Designing a nanobody against ribonuclease VapC

The target is ribonuclease VapC from Betaproteobacteria, possibly a single domain of it.

Target sequence: MGTSGKRPPSPRTRKTTAVARLWGGLRDGDLVVVDAAPLIYLLDDHPEFAPAFVGLFDLQADGKVQIAISTIAMAEVLAGPFKHGKDVLAKRYEKELANFEVVPVSQEIAVTAARLRASTGLRLPDAIQAATTLEVGAVALVTHDRDFSRLAGLRVILGEPGQHEARN

Starting nanobody, numbered sequentially rather than by an antibody scheme: EVQLVESGGGVVQPGGSLRLSCVASRITIRRRSMAWYRQTPGNQRDWLATISGRGNTNYADSVKGRFTVSRDNAKNTVYLQMNSLRPEDTALYYCRDVRDDYWGQGTLVTVSS

None of these binders has been made or tested, and every structure and binding effect described is a prediction.

Problem: Round 1 makes the substitution N58Y in the binder's CDR2, where asparagine rests against the target's Q66. Is there any binding penalty?

Solution: None; the prediction is a bonus. Tyrosine keeps the Q66 contact and adds a hydrogen bond to the target's E101. Its ring and distal hydroxyl probably let it span these two strand residues. This variant becomes the reference, the best design so far and the base for further substitutions.

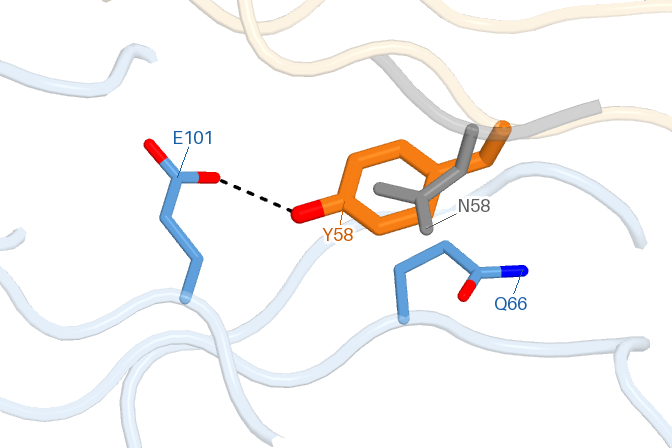
N58Y beside the target's Q66 and E101, with the old side chain in gray, the new one in orange and target residues in blue. Here and below, any dashes link polar atoms that lie close in one sampled model; only those that persist from model to model count as bonds in the text.

Problem: The binder's T50, in CDR2, hydrogen-bonds to the backbone of the target's G29. Say whether T50I, in round 2, raises binding.

Solution: It doesn't; predicted binding drops sharply, and the variant cannot be placed on the target with confidence. Isoleucine is branched like threonine but larger and without a hydroxyl, so it probably leaves the target's backbone group unpartnered. The reference stands.

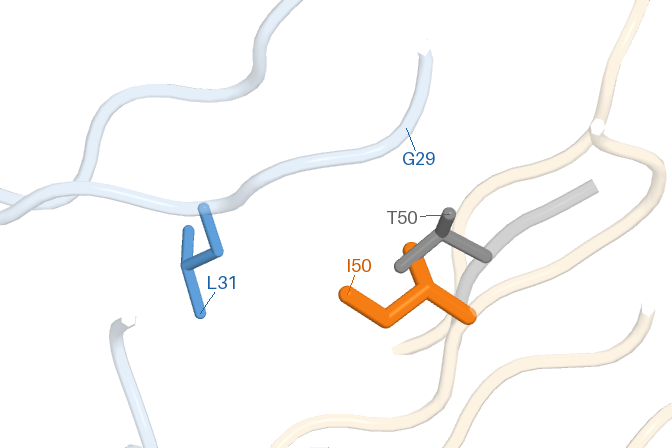
T50I with the target's G29 and L31.

Problem: Round 3 tries R32G in CDR1, replacing an arginine that only grazes the target's V136 and G137. Can this variant out-bind the reference?

Solution: No, it is predicted to fall short and is set aside. Glycine still brushes G137, but the binder's neighboring R31 stops packing against the target's E135. Glycine's flexibility may loosen the loop, so a residue with little contact of its own can still matter.

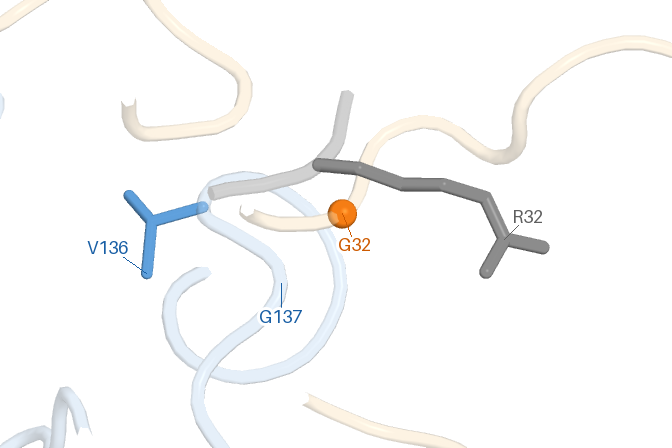
R32G with the target's V136 and G137.

Problem: Round 4 pairs R30N in CDR1 with Y58L. The binder's R30 has no consistent partner, while Y58 touches the target's Q66 and bonds to E101. Does the pair carry a binding penalty?

Solution: Yes, a large predicted one, and neither is kept. N30 also finds no partner, and L58 lies against the target's G63, V65 and Q66 without the E101 bond. The binder shifts: its R31 forms a salt bridge with the target's E108, and its R54 and N56 make new contacts with E101, evidently without compensating. The missing tyrosine hydroxyl is a plausible cause, but the two substitutions cannot be separated.

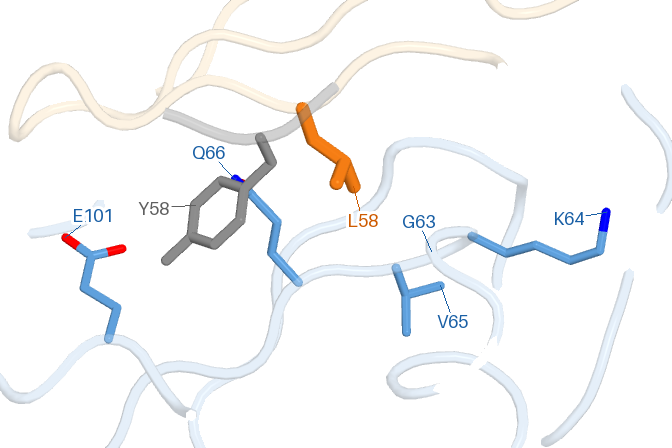
Y58L with the target's G63, K64, V65, Q66 and E101.

Problem: In CDR2, the binder's S52 hydrogen-bonds to the target's E101. Say whether round 5's S52I raises binding.

Solution: It doesn't; modelled binding is far weaker, with no reliable placement of the binder. Isoleucine likely puts a bulky, nonpolar group beside a carboxylate where a small hydroxyl fitted. Serine stays.

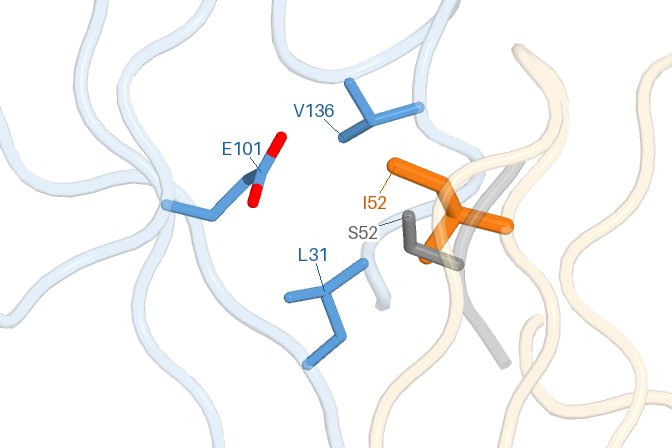
S52I with the target's L31, E101 and V136.

Problem: Round 6 combines N56I and Y58H in CDR2. The binder's N56 lies against the target's E101, and Y58 links Q66 and E101. Can the double variant out-bind the reference?

Solution: No, it comes up short in the prediction and is dropped. I56 still touches E101. H58 rests on Q66 and hydrogen-bonds to it, but no longer bonds to E101. Histidine may be too short to span both, though this round cannot divide the loss between the substitutions.

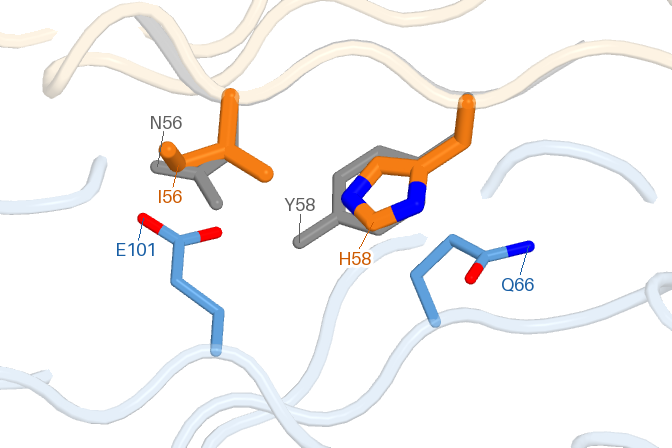
Y58H and N56I with the target's Q66 and E101.

Problem: Round 7 makes Y58R, again replacing the tyrosine that contacts the target's Q66 and E101. Is there a cost in binding?

Solution: Yes, a heavy computed one, so tyrosine remains. Arginine might seem a natural partner for glutamate, yet it touches only Q66 and forms no salt bridge with E101. The position seems to need a rigidly placed donor more than a flexible positive charge.

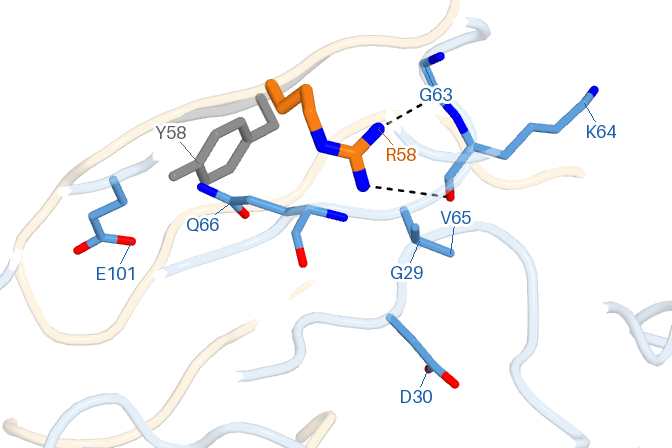
Y58R with the target's G29, D30, G63, Q66 and E101, among others.

Problem: In the reference, S33 of CDR1 hydrogen-bonds to the backbone of the target's V136. Say whether S33A, in round 8, raises binding.

Solution: It does, by prediction, and the variant becomes the reference. Alanine gives up the hydrogen bond and nestles against the target's G137, while the binder's R54 gains contact with E135. A buried hydroxyl must repay the cost of shedding water, and a plain methyl may simply fit better where this target helix ends.

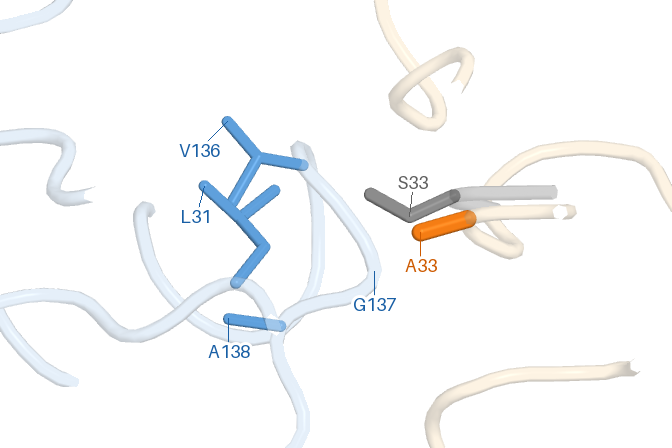
S33A with the target's L31, V136, G137 and A138.

Problem: Round 9 tries Y58H alone. The tyrosine now lies against the target's L31 and Q66 and still bonds to E101. Can this variant out-bind the reference?

Solution: No, its expected binding is weaker, and the reference holds. Histidine again touches and bonds to Q66, losing L31 and E101. The binder's S52 picks up a bond to E101, while its framework Y37 loses the target's V19. Histidine is thus enough to cause a loss, plausibly through shorter reach, and may explain round 6 as well.

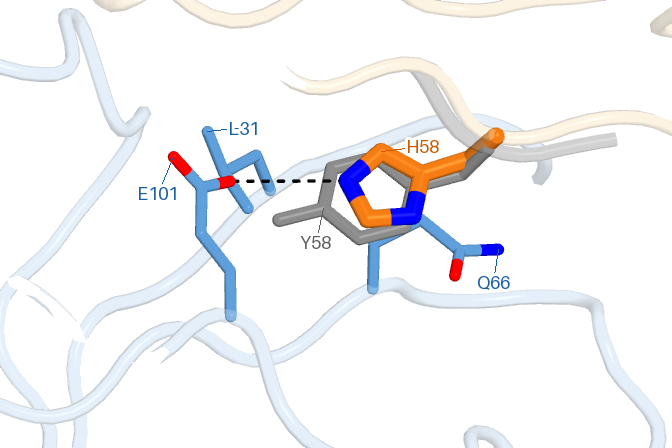
Y58H with the target's L31, Q66 and E101.

Problem: Round 10 joins G53F in CDR2 with D101P in CDR3. The binder's G53 makes a backbone-to-backbone hydrogen bond with the target's V136, and its D101 forms a salt bridge with the target's R27. Is there any binding penalty?

Solution: Yes, a severe predicted one, with no trustworthy bound arrangement, and both are discarded. Phenylalanine could obstruct the close backbone approach, while proline removes a charge and constrains CDR3. Either or both could be responsible.

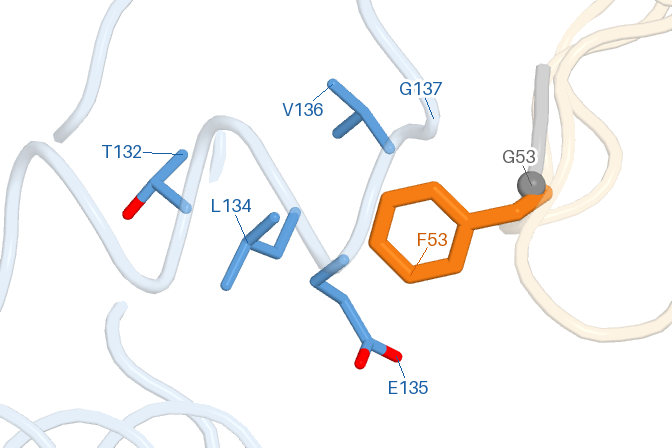
G53F, with the variant laid onto the earlier design's pose, beside the target's T132, L134, E135, V136 and G137.

Problem: Round 11 makes R31Y in CDR1 and R99L in CDR3. The binder's R31 lies along the target's E135 and forms a salt bridge with it, and R99 rests on the target's V139. Say whether the pair raises binding.

Solution: It doesn't; it lowers computed binding greatly, so both arginines stay. Y31 touches E135 but cannot pair with its charge, and L99 only skims the target's A138 and V139. The lost salt bridge is a reasonable suspect, although neither substitution is tested alone.

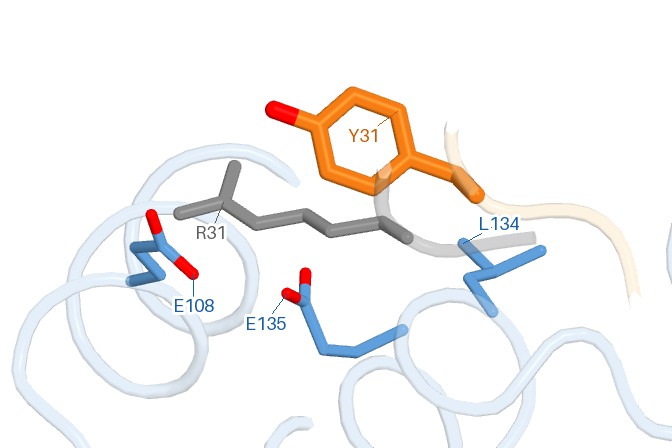
R31Y with the target's E108, L134 and E135.

Problem: Round 12 makes G53E, replacing the glycine whose backbone bonds to the target's V136. Can this variant out-bind the reference?

Solution: No, it is predicted to fall far short, and its position on the target is uncertain. Glycine is retained. There may be no room for a side chain here, or the turn may need a backbone shape that glycine adopts most easily. Repulsion from the target's nearby E135 could add to the cost.

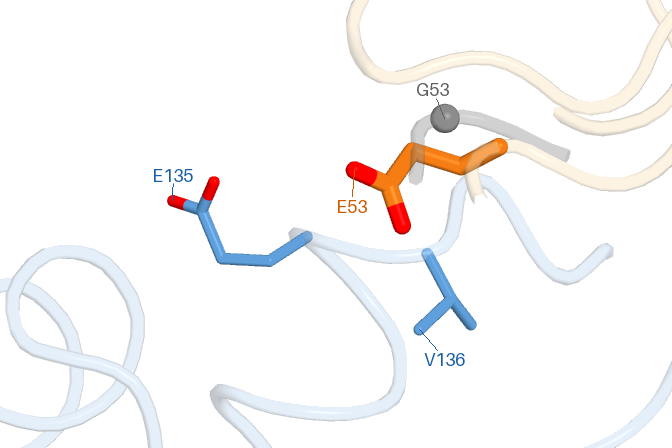
G53E with the target's E135 and V136.

Problem: Round 13 combines N56V in CDR2 with V98P in CDR3. The binder's N56 touches the target's E101, and V98 touches the target's D30. Does binding pay a penalty?

Solution: No, the model gives a bonus, and this variant is the new reference. V56 keeps the E101 contact, while P98 only brushes the target's D30 and V139. The gains appear elsewhere. The binder's A33 trades packing against G137 for a backbone-to-backbone hydrogen bond with it, and R99 now lies against G137 and bonds to the backbone of the target's A138. Proline may hold CDR3 in a helpful shape, but valine could contribute too, so the credit belongs to the pair.

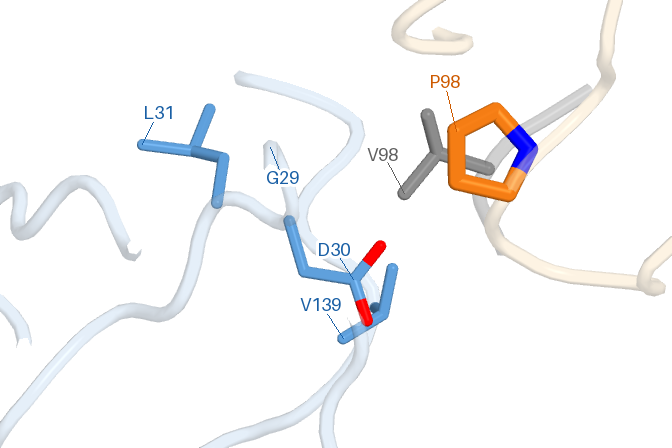
V98P with the target's G29, D30, L31 and V139.

Problem: Round 14 makes R99K in CDR3, where arginine touches the target's G137 and bonds to the A138 backbone. Say whether this raises binding.

Solution: It doesn't; predicted binding is essentially flat, and the reference keeps arginine. Lysine loses those contacts and only lightly meets the target's L134, V139 and G153. The arginine's hydrogen bond therefore seems dispensable, at least when another long, positive side chain takes its place.

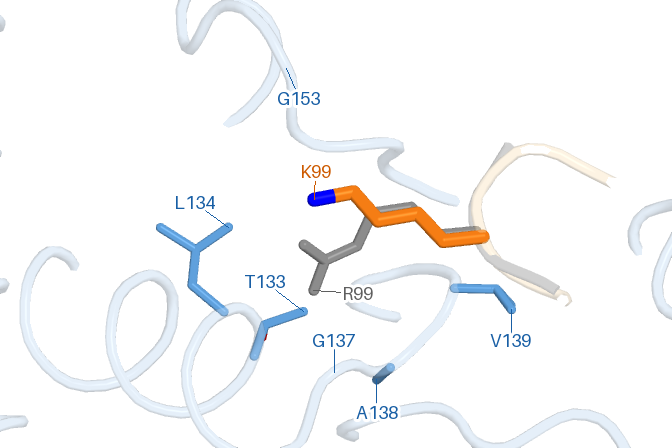
R99K with the target's T133, L134, G137, A138, V139 and G153.

Problem: Round 15 tries G53M at the glycine that bonds to the backbone of the target's V136. Can the methionine variant out-bind the reference?

Solution: No, it trails far behind in modelled binding and is not kept. M53 finds no lasting contact and the binder shifts, losing the salt bridge from R31 to the target's E135, the bond from A33 to G137 and the contact of framework R45 with A18. Since neutral methionine fares badly as glutamate did, crowding or backbone shape is a likelier explanation than charge alone.

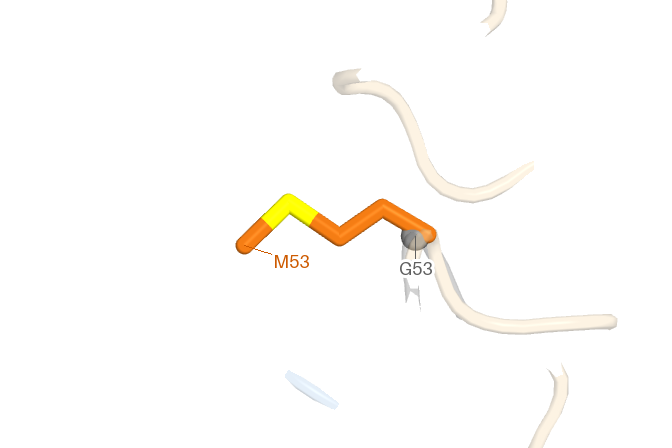
G53M, with the old binder laid onto the new pose and no target residue close enough to be drawn.

Problem: Round 16 makes R54Y in CDR2. The arginine forms a salt bridge with the target's E101 and lies across V103, E135 and V136. Is there any binding penalty?

Solution: None is predicted, and no bonus either, so the reference is unchanged. Tyrosine covers the same three residues, and although the salt bridge goes, the binder's S52 gains a hydrogen bond to E101. Covering this patch may matter more than charge, or the serine may compensate.

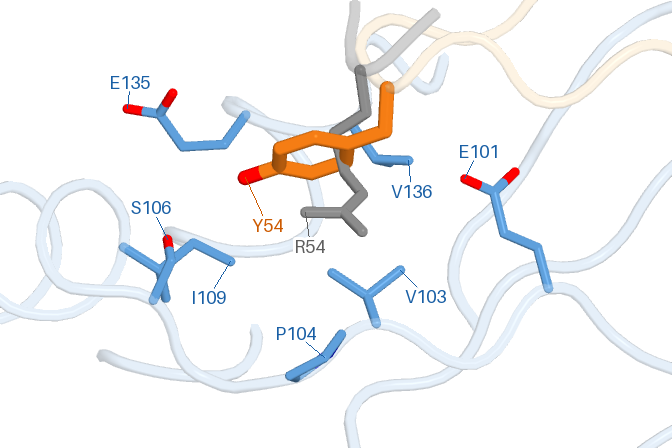
R54Y with the target's E101, V103, E135 and V136, among others.

The best design overall comes from round 13 and carries S33A, N56V, N58Y and V98P. It is predicted to bind far better than the starting nanobody, with a confidently modelled interface.

Final sequence: EVQLVESGGGVVQPGGSLRLSCVASRITIRRRAMAWYRQTPGNQRDWLATISGRGVTYYADSVKGRFTVSRDNAKNTVYLQMNSLRPEDTALYYCRDPRDDYWGQGTLVTVSS

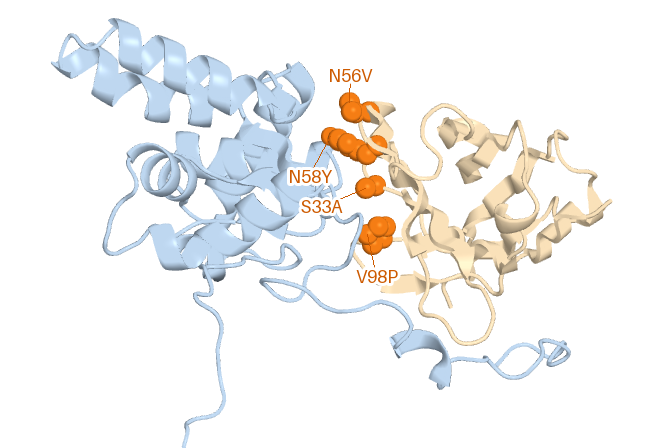
The final complex, with the target in pale blue, the binder in pale orange and the side chains that differ from the start as orange spheres.

What does this target want from a binder? The predictions favor small residues that let the binder's backbone meet the target's V136 and G137: glycine at 53 and alanine at 33. They favor tyrosine at 58, spanning the target's L31, Q66 and E101, and small hydroxyl-bearing residues at 50 and 52, near the G29 backbone and E101. Valine at 56 and proline at 98 are favored as a pair.

Complementary charges surround these positions in the final model. The binder's R30 and R31 meet the target's E108, R31 also meets E135, and the binder's R96 and D101 pair with the target's D30 and R27, respectively, though none of these bridges is tested in isolation. Framework residues Y37, R45 and W47 cover the target's loop residues A18, V19, D28 and G29. There is some freedom at binder position 54, which accepts arginine or tyrosine, and at 99, which accepts arginine or lysine.

The predictions argue against large side chains at 53, isoleucine at 50 or 52, glycine at 32, replacing R31 and R99 together with uncharged residues, and giving up the tyrosine at 58.